Student: The target is bacterial GDP-mannose pyrophosphatase: MKSDAFGVRASRSVYRGRILDVHEDTVRLPNGSEDVLEIVRHRGAAAVLPLYGPEDCQAGTGPDVVLLRQYRYAAGGTLWEAPAGKLDEGEAPESCAARELEEEAGIKASRLIPVTTLLTTPGFSDERVHLFLATGLQEGRQALEEHEVIECHRMPLAKAVALVLSGDIVDGKTVSLVLMAAIAPAVWGG

The starting nanobody, numbered sequentially along its chain, is: QVQLQESGGGLVQAGGSLRLSCAASGSTGIIIDMGWYRQAPGKQRELVAHSSIGGRTKYADSVKGRFTISRDNAKNTVYLQMNSLKPEDTAVYYCNALFISGSFRLYEYWGQGTQVTVSS

Folding the sequences together gives this model.
């Protein structure tokens, strides 16, 4: 008998907008009690940090990364971000990462290396962002949507790390990718 | 090793201005933060102002509106423009810098200090 099984007992849609899909879920918690939790449903996303390794940099320089300056109203301004976007219906995370990299940064990659899946705000959302590193970079075709305000910046990875440490990069997926690239170069061939 | 070279201190009358500069030499990395601390006789060292690599600034409340920090990344130099100086600004001013090397190690450096004296 599974009378003590944890999980959702009921779910009620409270608000469905263009971006947000908010539910009240009645859940059985691990201590046996029930509670009603407000949960934002999210389809998921992929984020990708493009890396230029030693073969793409002047000797004694690099590695380099590409980051975006992207306007975010909710954050109060422009942020440093890795290329990223929501999964399309039925889309694999790797395919999303490749698509968003090309659309936002105009870059194709011959290798996409999965790093981890980031839970952004597990206190109230099931959003998962699949994190990738990209190598073997080639020129592609940038295709920004009309409302996107994005500038692309190639910089040394060491500068990106400095921007994280100074508090100038505060976007969670970007902090994670930059630091992972820096501390584990063997993962991507750095 | 990185060395921090301060200049611009001296004696000035109340209401006057001074401009401090601090140049980093021997660099093997990227400056994360640079800034100024000060220490008056009998007091603890206190932050005056700092500037991040991304251009963010922070000031002690006692100097806001009078002091301006700026940075020349090409020269690895930070400046402190001190206007409307008061006798209570009298202190030794120390340059401070936090560096990250290409191997991602952090190093903190301090200058020798430069005396600022504001006469009433």
């Amino acid at each position: 008998m599974k009378s003590d099984a944890f999980g959702v007992r009921a779910s009620r849609s409270v608000y469905r907008g263009r971006i947000l899909d908010v539910h009240e879920d009645t859940v059985r918690l691990p201590n046996g009690s029930e509670d009603v939790l407000e949960i934002v449903r999210h389809r998921g996303a992929a984020a990708v940090l493009p890396l230029y390794g030693p073969e793409d940099c002047q000797a004694g320089t690099g590695p380099d990364v590409v980051l975006l300056r992207q306007y975010r109203y909710a954050a109060g301004g422009t942020l440093w971000e890795a290329p990223a976007g929501k999964l399309d219906e039925g889309e694999a995370p790797e395919s999303c990462a490749a698509r968003e990299l090309e659309e936002e940064a105009g870059i194709k990659a011959s290798r996409l290396i999965p790093v981890t899946t980031l839970l952004t705000t597990p206190g109230f959302s099931d959003e998962r962002v699949h994190l990738f590193l990209a190598t073997g970079l080639q020129e592609g075709r940038q295709a920004l949507e009309e409302h996107e305000v994005i500038e692309c910046h190639r910089m040394p990875l060491a500068k990106a790390v400095a921007l994280v440490l100074s508090g100038d990069i505060v976007d969670g997926k970007t902090v994670s990718l930059v630091l992972m690239a820096a501390i584990a170069p063997a993962v991507w061939g750095g | 090793q990185v060395q921090l070279q301060e200049s611009g201190g001296g004696l000035v009358q109340a209401g006057g201005s001074l401009r401090l500069s601090c140049a980093a030499s021997g660099s093997t990395g990227i400056i994360i933060d640079m800034g100024w601390y000060r220490q008056a006789p009998g007091k603890q060292r206190e932050l005056v102002a700092h500037s991040s690599i991304g251009g963010r600034t922070k000031y002690a409340d006692s100097v806001k509106g009078r002091f301006t920090i700026s940075r020349d990344n090409a020269k690895n130099t930070v400046y402190l423009q001190m206007n409307s100086l008061k006798p209570e600004d009298t202190a030794v001013y120390y340059c401070n810098a936090l560096f990250i090397s290409g191997s991602f190690r952090l190093y903190e450096y301090w200058g020798q200090g430069t005396q600022v004296t504001v006469s009433s």

Tutor: All structures and binding effects here are predictions from modelled interfaces, not measurements.

Student: How do the nanobody edits S52N and G54R together affect binding?

Tutor: Very unfavourably: predicted binding suffers greatly. In the starting design, our template, both S52 and the backbone of G54 hydrogen-bond to target D168. The variant has no reliable pose, but larger side chains may crowd that arrangement.

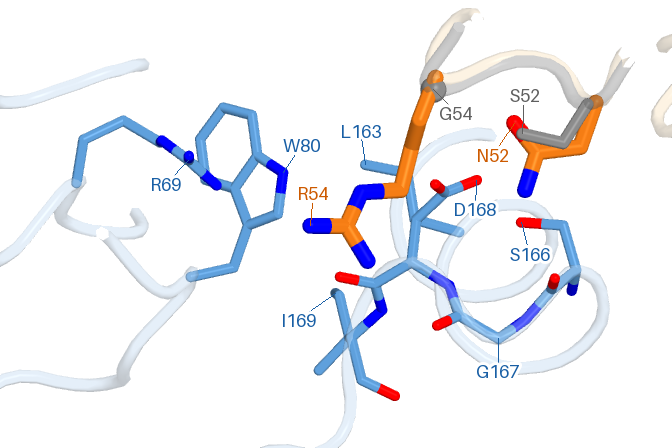
S52N and G54R laid onto the template's pose near target L163, S166 and D168, with old side chains gray, new ones orange and target residues blue. Each close-up shows one of several predicted models, with close polar atoms joined by dashes; the text counts only contacts that most of the models share.

Student: Would swapping the template for the I32M, I53Y, F104I variant improve our binder?

Tutor: No, it is a predicted setback. All three original residues rest on the target: I32 on A162, L165 and S166, I53 on A162 and L163, and F104 on L157, A158, V161 and A182. The new shapes may fit this largely nonpolar surface less well, though the pose is uncertain and no single edit can be blamed.

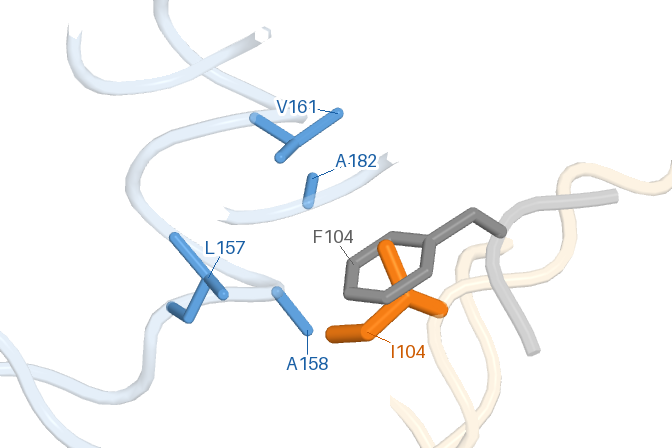
F104I beside target L157, A158, V161 and A182.

Student: Compared with the template, does S52A with R56Q improve binding?

Tutor: No, predicted binding declines. Alanine lacks the hydroxyl through which S52 bonds to target D168. Glutamine replaces an arginine that lies against that aspartate and hydrogen-bonds to the backbone of target S166. Weakened polar contacts are plausible, but the variant cannot be placed with confidence.

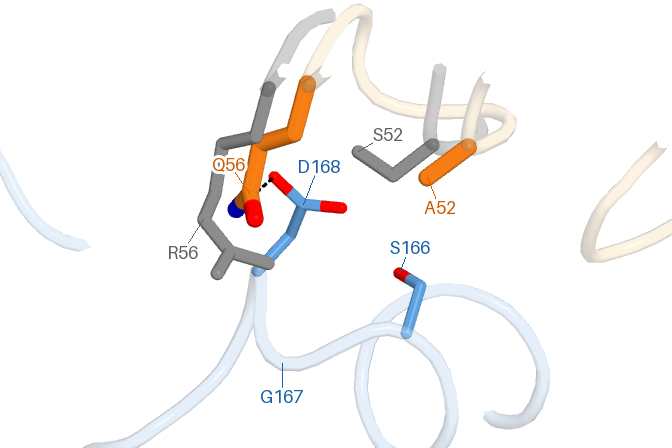
S52A and R56Q near target S166, G167 and D168.

Student: Characterise the effect of G102Y.

Tutor: Strongly favourable: predicted binding improves greatly, and this variant becomes the template. The glycine in CDR3 makes no steady contact, whereas tyrosine reaches target G60, T61, P156 and A158. Its broad ring probably helps by covering previously unused surface. Elsewhere, binder I30 gains contact with target A162, and binder R56 no longer lies snugly against target D168, although they share a salt bridge.

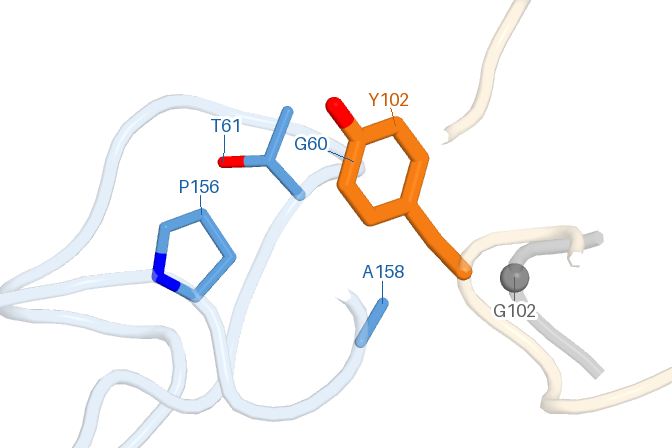
G102Y with target G60, T61, P156 and A158.

Student: Would adopting F104Y give us a better binder?

Tutor: No, it is predicted to be a lateral change. Tyrosine touches target L157, A158, V161 and A182 just as phenylalanine does, while binder Y102 loses contact with target P156. The ring seems to do the work, with no evident benefit from the hydroxyl, and F104 stays.

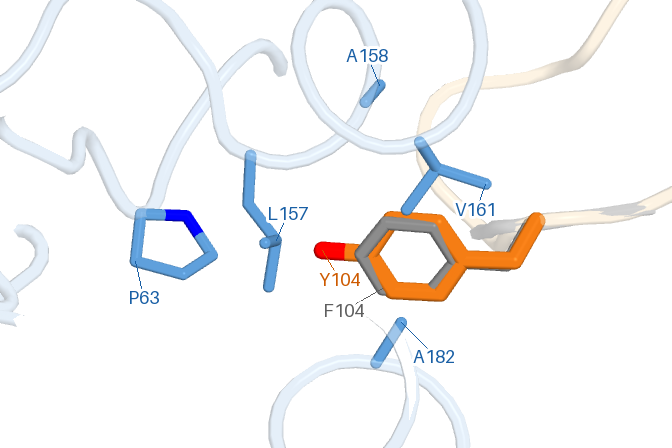
F104Y among target L157, A158, V161 and A182.

Student: Does the I53E, Y102P variant bind better than the template?

Tutor: No, modelled binding declines sharply, and no dependable pose emerges. Proline removes the ring that covers target G60, T61, P156 and A158, and may distort the loop. Glutamate puts a charge where isoleucine meets target A162 and L163. Either edit could contribute.

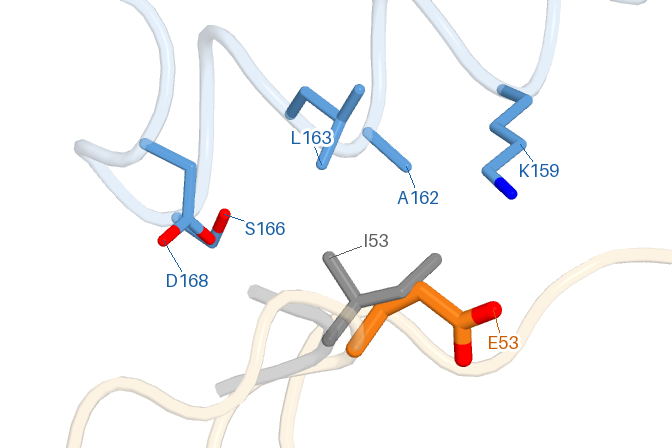
I53E near target K159, A162 and L163.

Student: What does R56F do to binding?

Tutor: It is very unfavourable: predicted binding falls steeply. R56 hydrogen-bonds to the backbone of target S166 and forms a salt bridge with target D168. The new pose is unresolved, but a phenyl ring can supply neither interaction, which likely explains the loss.

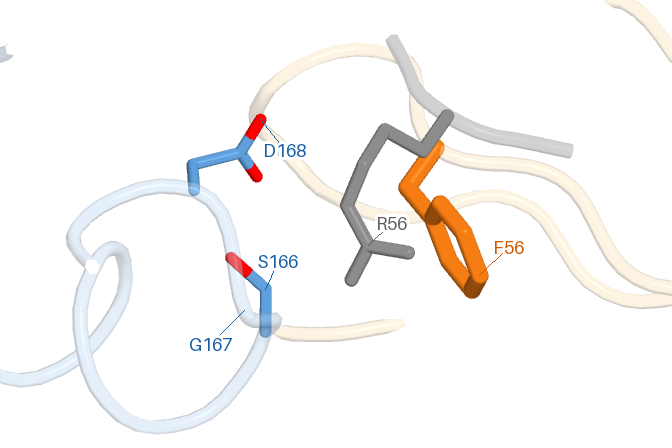
R56F beside target S166, G167 and D168.

Student: Would R56Q alone be an improvement on the template?

Tutor: No, a setback is predicted, though a smaller one than with phenylalanine. Arginine's salt bridge and its bond to target S166 give way to hydrogen bonds with target D168 and the G167 backbone. This suggests that neutral polar contacts only partly replace arginine's charge and reach.

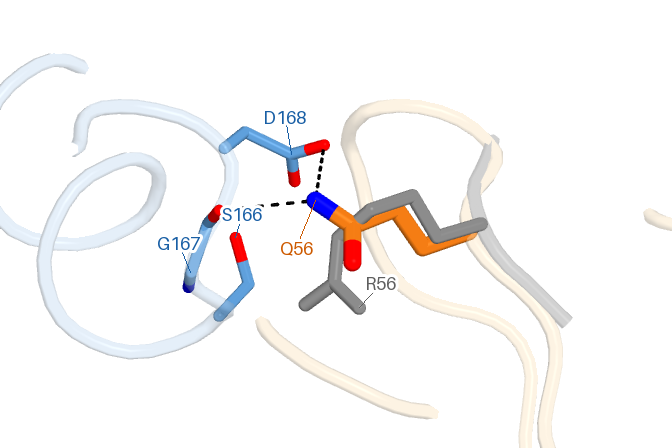
R56Q beside target S166, G167 and D168.

Student: Against the template, is binding improved by I53D with L98K?

Tutor: No, predicted binding is on a par, so neither edit is kept. D53 trades isoleucine's contacts with target A162 and L163 for a salt bridge to target K159, which may compensate. Binder position 98 has no steady contact either way. Target A162 now meets binder I100 instead of I30.

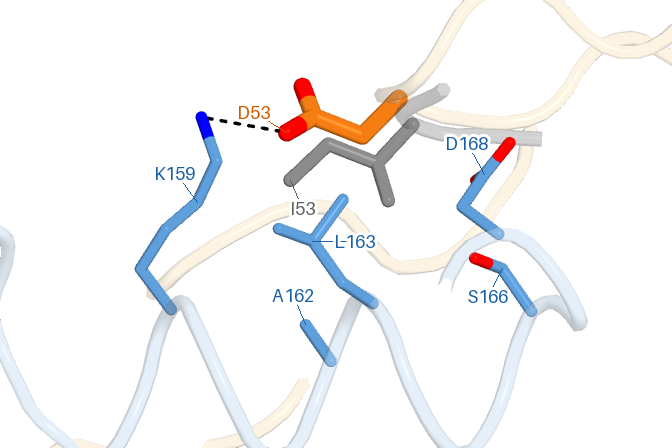
I53D near target K159, A162 and L163.

Student: Characterise the effect of I53E with Y102G.

Tutor: Very unfavourable: computed binding suffers badly, with no trustworthy pose. Returning to glycine gives up the tyrosine's contacts, probably a major cost given the earlier gain. Glutamate's share, in replacing isoleucine against target A162 and L163, cannot be separated out.

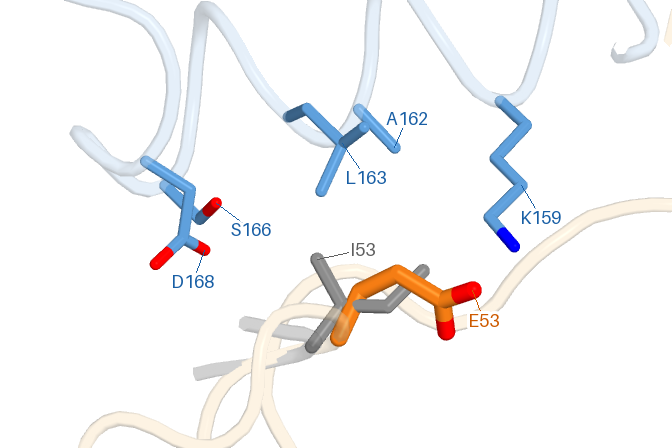
I53E with target K159, A162, L163 and D168.

Student: Would switching to the I32N, S52T, G54E variant help?

Tutor: No, it is a predicted step back. N32 hydrogen-bonds to the backbone of target A162 but loses isoleucine's contacts with target L165 and S166. T52 keeps the bond to target D168 and touches S166. E54 lies against target L163 and D168, where like charges may repel. Binder I30 and I53 also lose target A162 as binder I100 gains it, and binder F104 loses target V161. The new contacts apparently fail to repay the disturbed packing.

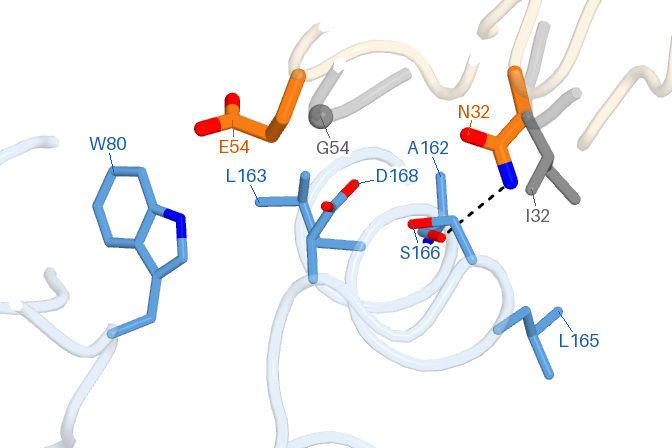
I32N and G54E near target A162, L163, L165, S166 and D168.

Student: Compared with the template, do D33T, L98K and F99M improve binding?

Tutor: Yes, predicted binding improves, and all three enter the template. Binder position 33 only grazes target S166 before and after, and positions 98 and 99 make no lasting contact. Binder R56 settles against target D168, while binder I30 and L106 lose target A162 and L165, respectively. These contacts do not clearly explain the gain.

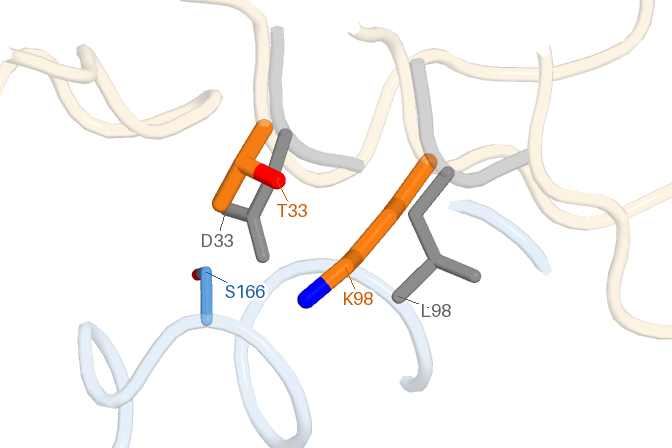
D33T and L98K, with target S166.

Student: What is the effect of G29L with I53V?

Tutor: Favourable: modelled binding improves, and both edits carry forward. In the current template, I53 touches target K159, A162 and L163; the smaller valine keeps the nonpolar pair and lets go of K159. Binder position 29 has no steady contact either way. Valine may fit more neatly, or leucine may restrain CDR1, but neither can be credited alone.

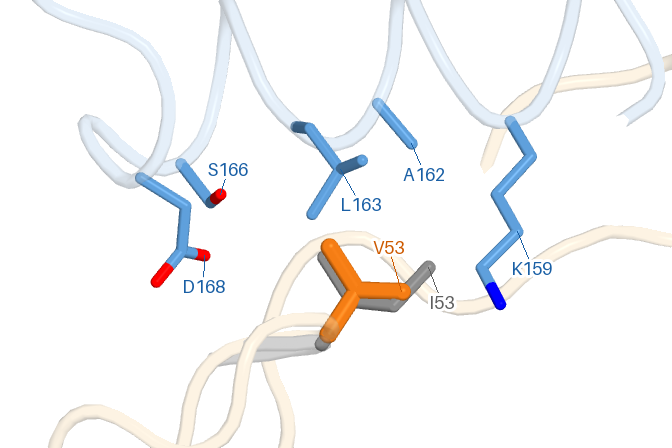
I53V beside target K159, A162 and L163.

Student: Would replacing the template with the V53H, F104L variant be an improvement?

Tutor: No, the prediction is a setback. H53 touches target K159 in place of A162 and L163. L104 retains target A158 and A182 but loses L157 and V161. Both edits reduce nonpolar contact, a plausible cause.

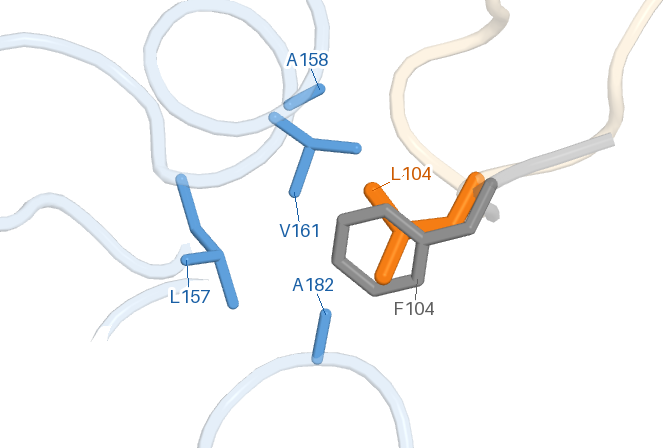
F104L among target L157, A158, V161 and A182.

Student: Does I31L with E108D bind better than the template?

Tutor: No, expected binding is about level, and the template stays. Either side chain at binder position 31 merely brushes target A162, and position 108 has no stable contact, so these conservative edits probably leave the interface alone.

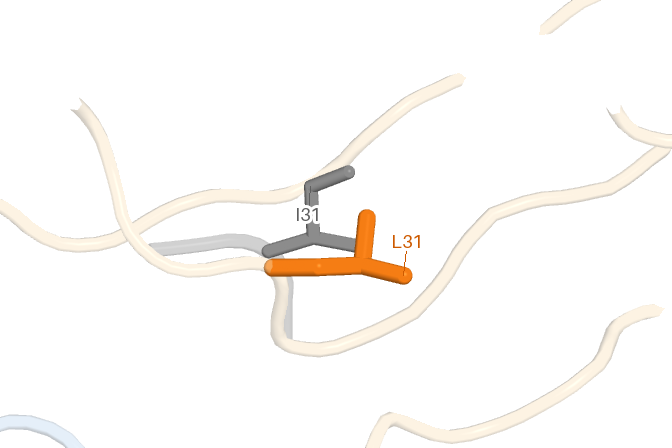
I31L, with no target residue close enough to be drawn.

Student: Which design comes out best overall?

Tutor: The one carrying G29L, D33T, I53V, L98K, F99M and G102Y. It has a confidently modelled interface and is predicted to bind far better than the start: QVQLQESGGGLVQAGGSLRLSCAASGSTLIIITMGWYRQAPGKQRELVAHSSVGGRTKYADSVKGRFTISRDNAKNTVYLQMNSLKPEDTAVYYCNAKMISYSFRLYEYWGQGTQVTVSS

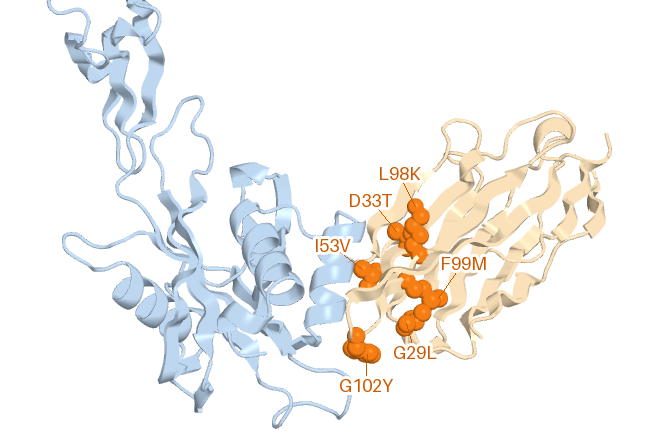
The final complex, with the target pale blue, the binder pale orange and side chains that differ from the start as orange spheres.

Student: What does this target want from a binder?

Tutor: The predictions favour nonpolar cover along the target helix from L157 to S166, supplied by binder I30, I32, V53, I100, F104 and L106. Position 104 appears to suit an aromatic ring, either phenylalanine or tyrosine. Position 53 suits a compact hydrophobic residue, although a variant with aspartate paired to target K159 holds level. Tyrosine at binder 102, against target T61 and P156 in the final design, gives the clearest gain from a single edit.

Around target D168, the predictions favour a small hydroxyl side chain at binder 52, glycine at 54 and arginine at 56. They argue against replacing that arginine with a neutral residue, especially a nonpolar one, or giving up Y102. More tentatively, since those edits come in combinations, they disfavour bulky charged residues at 54, replacing I32, and aliphatic side chains at 104.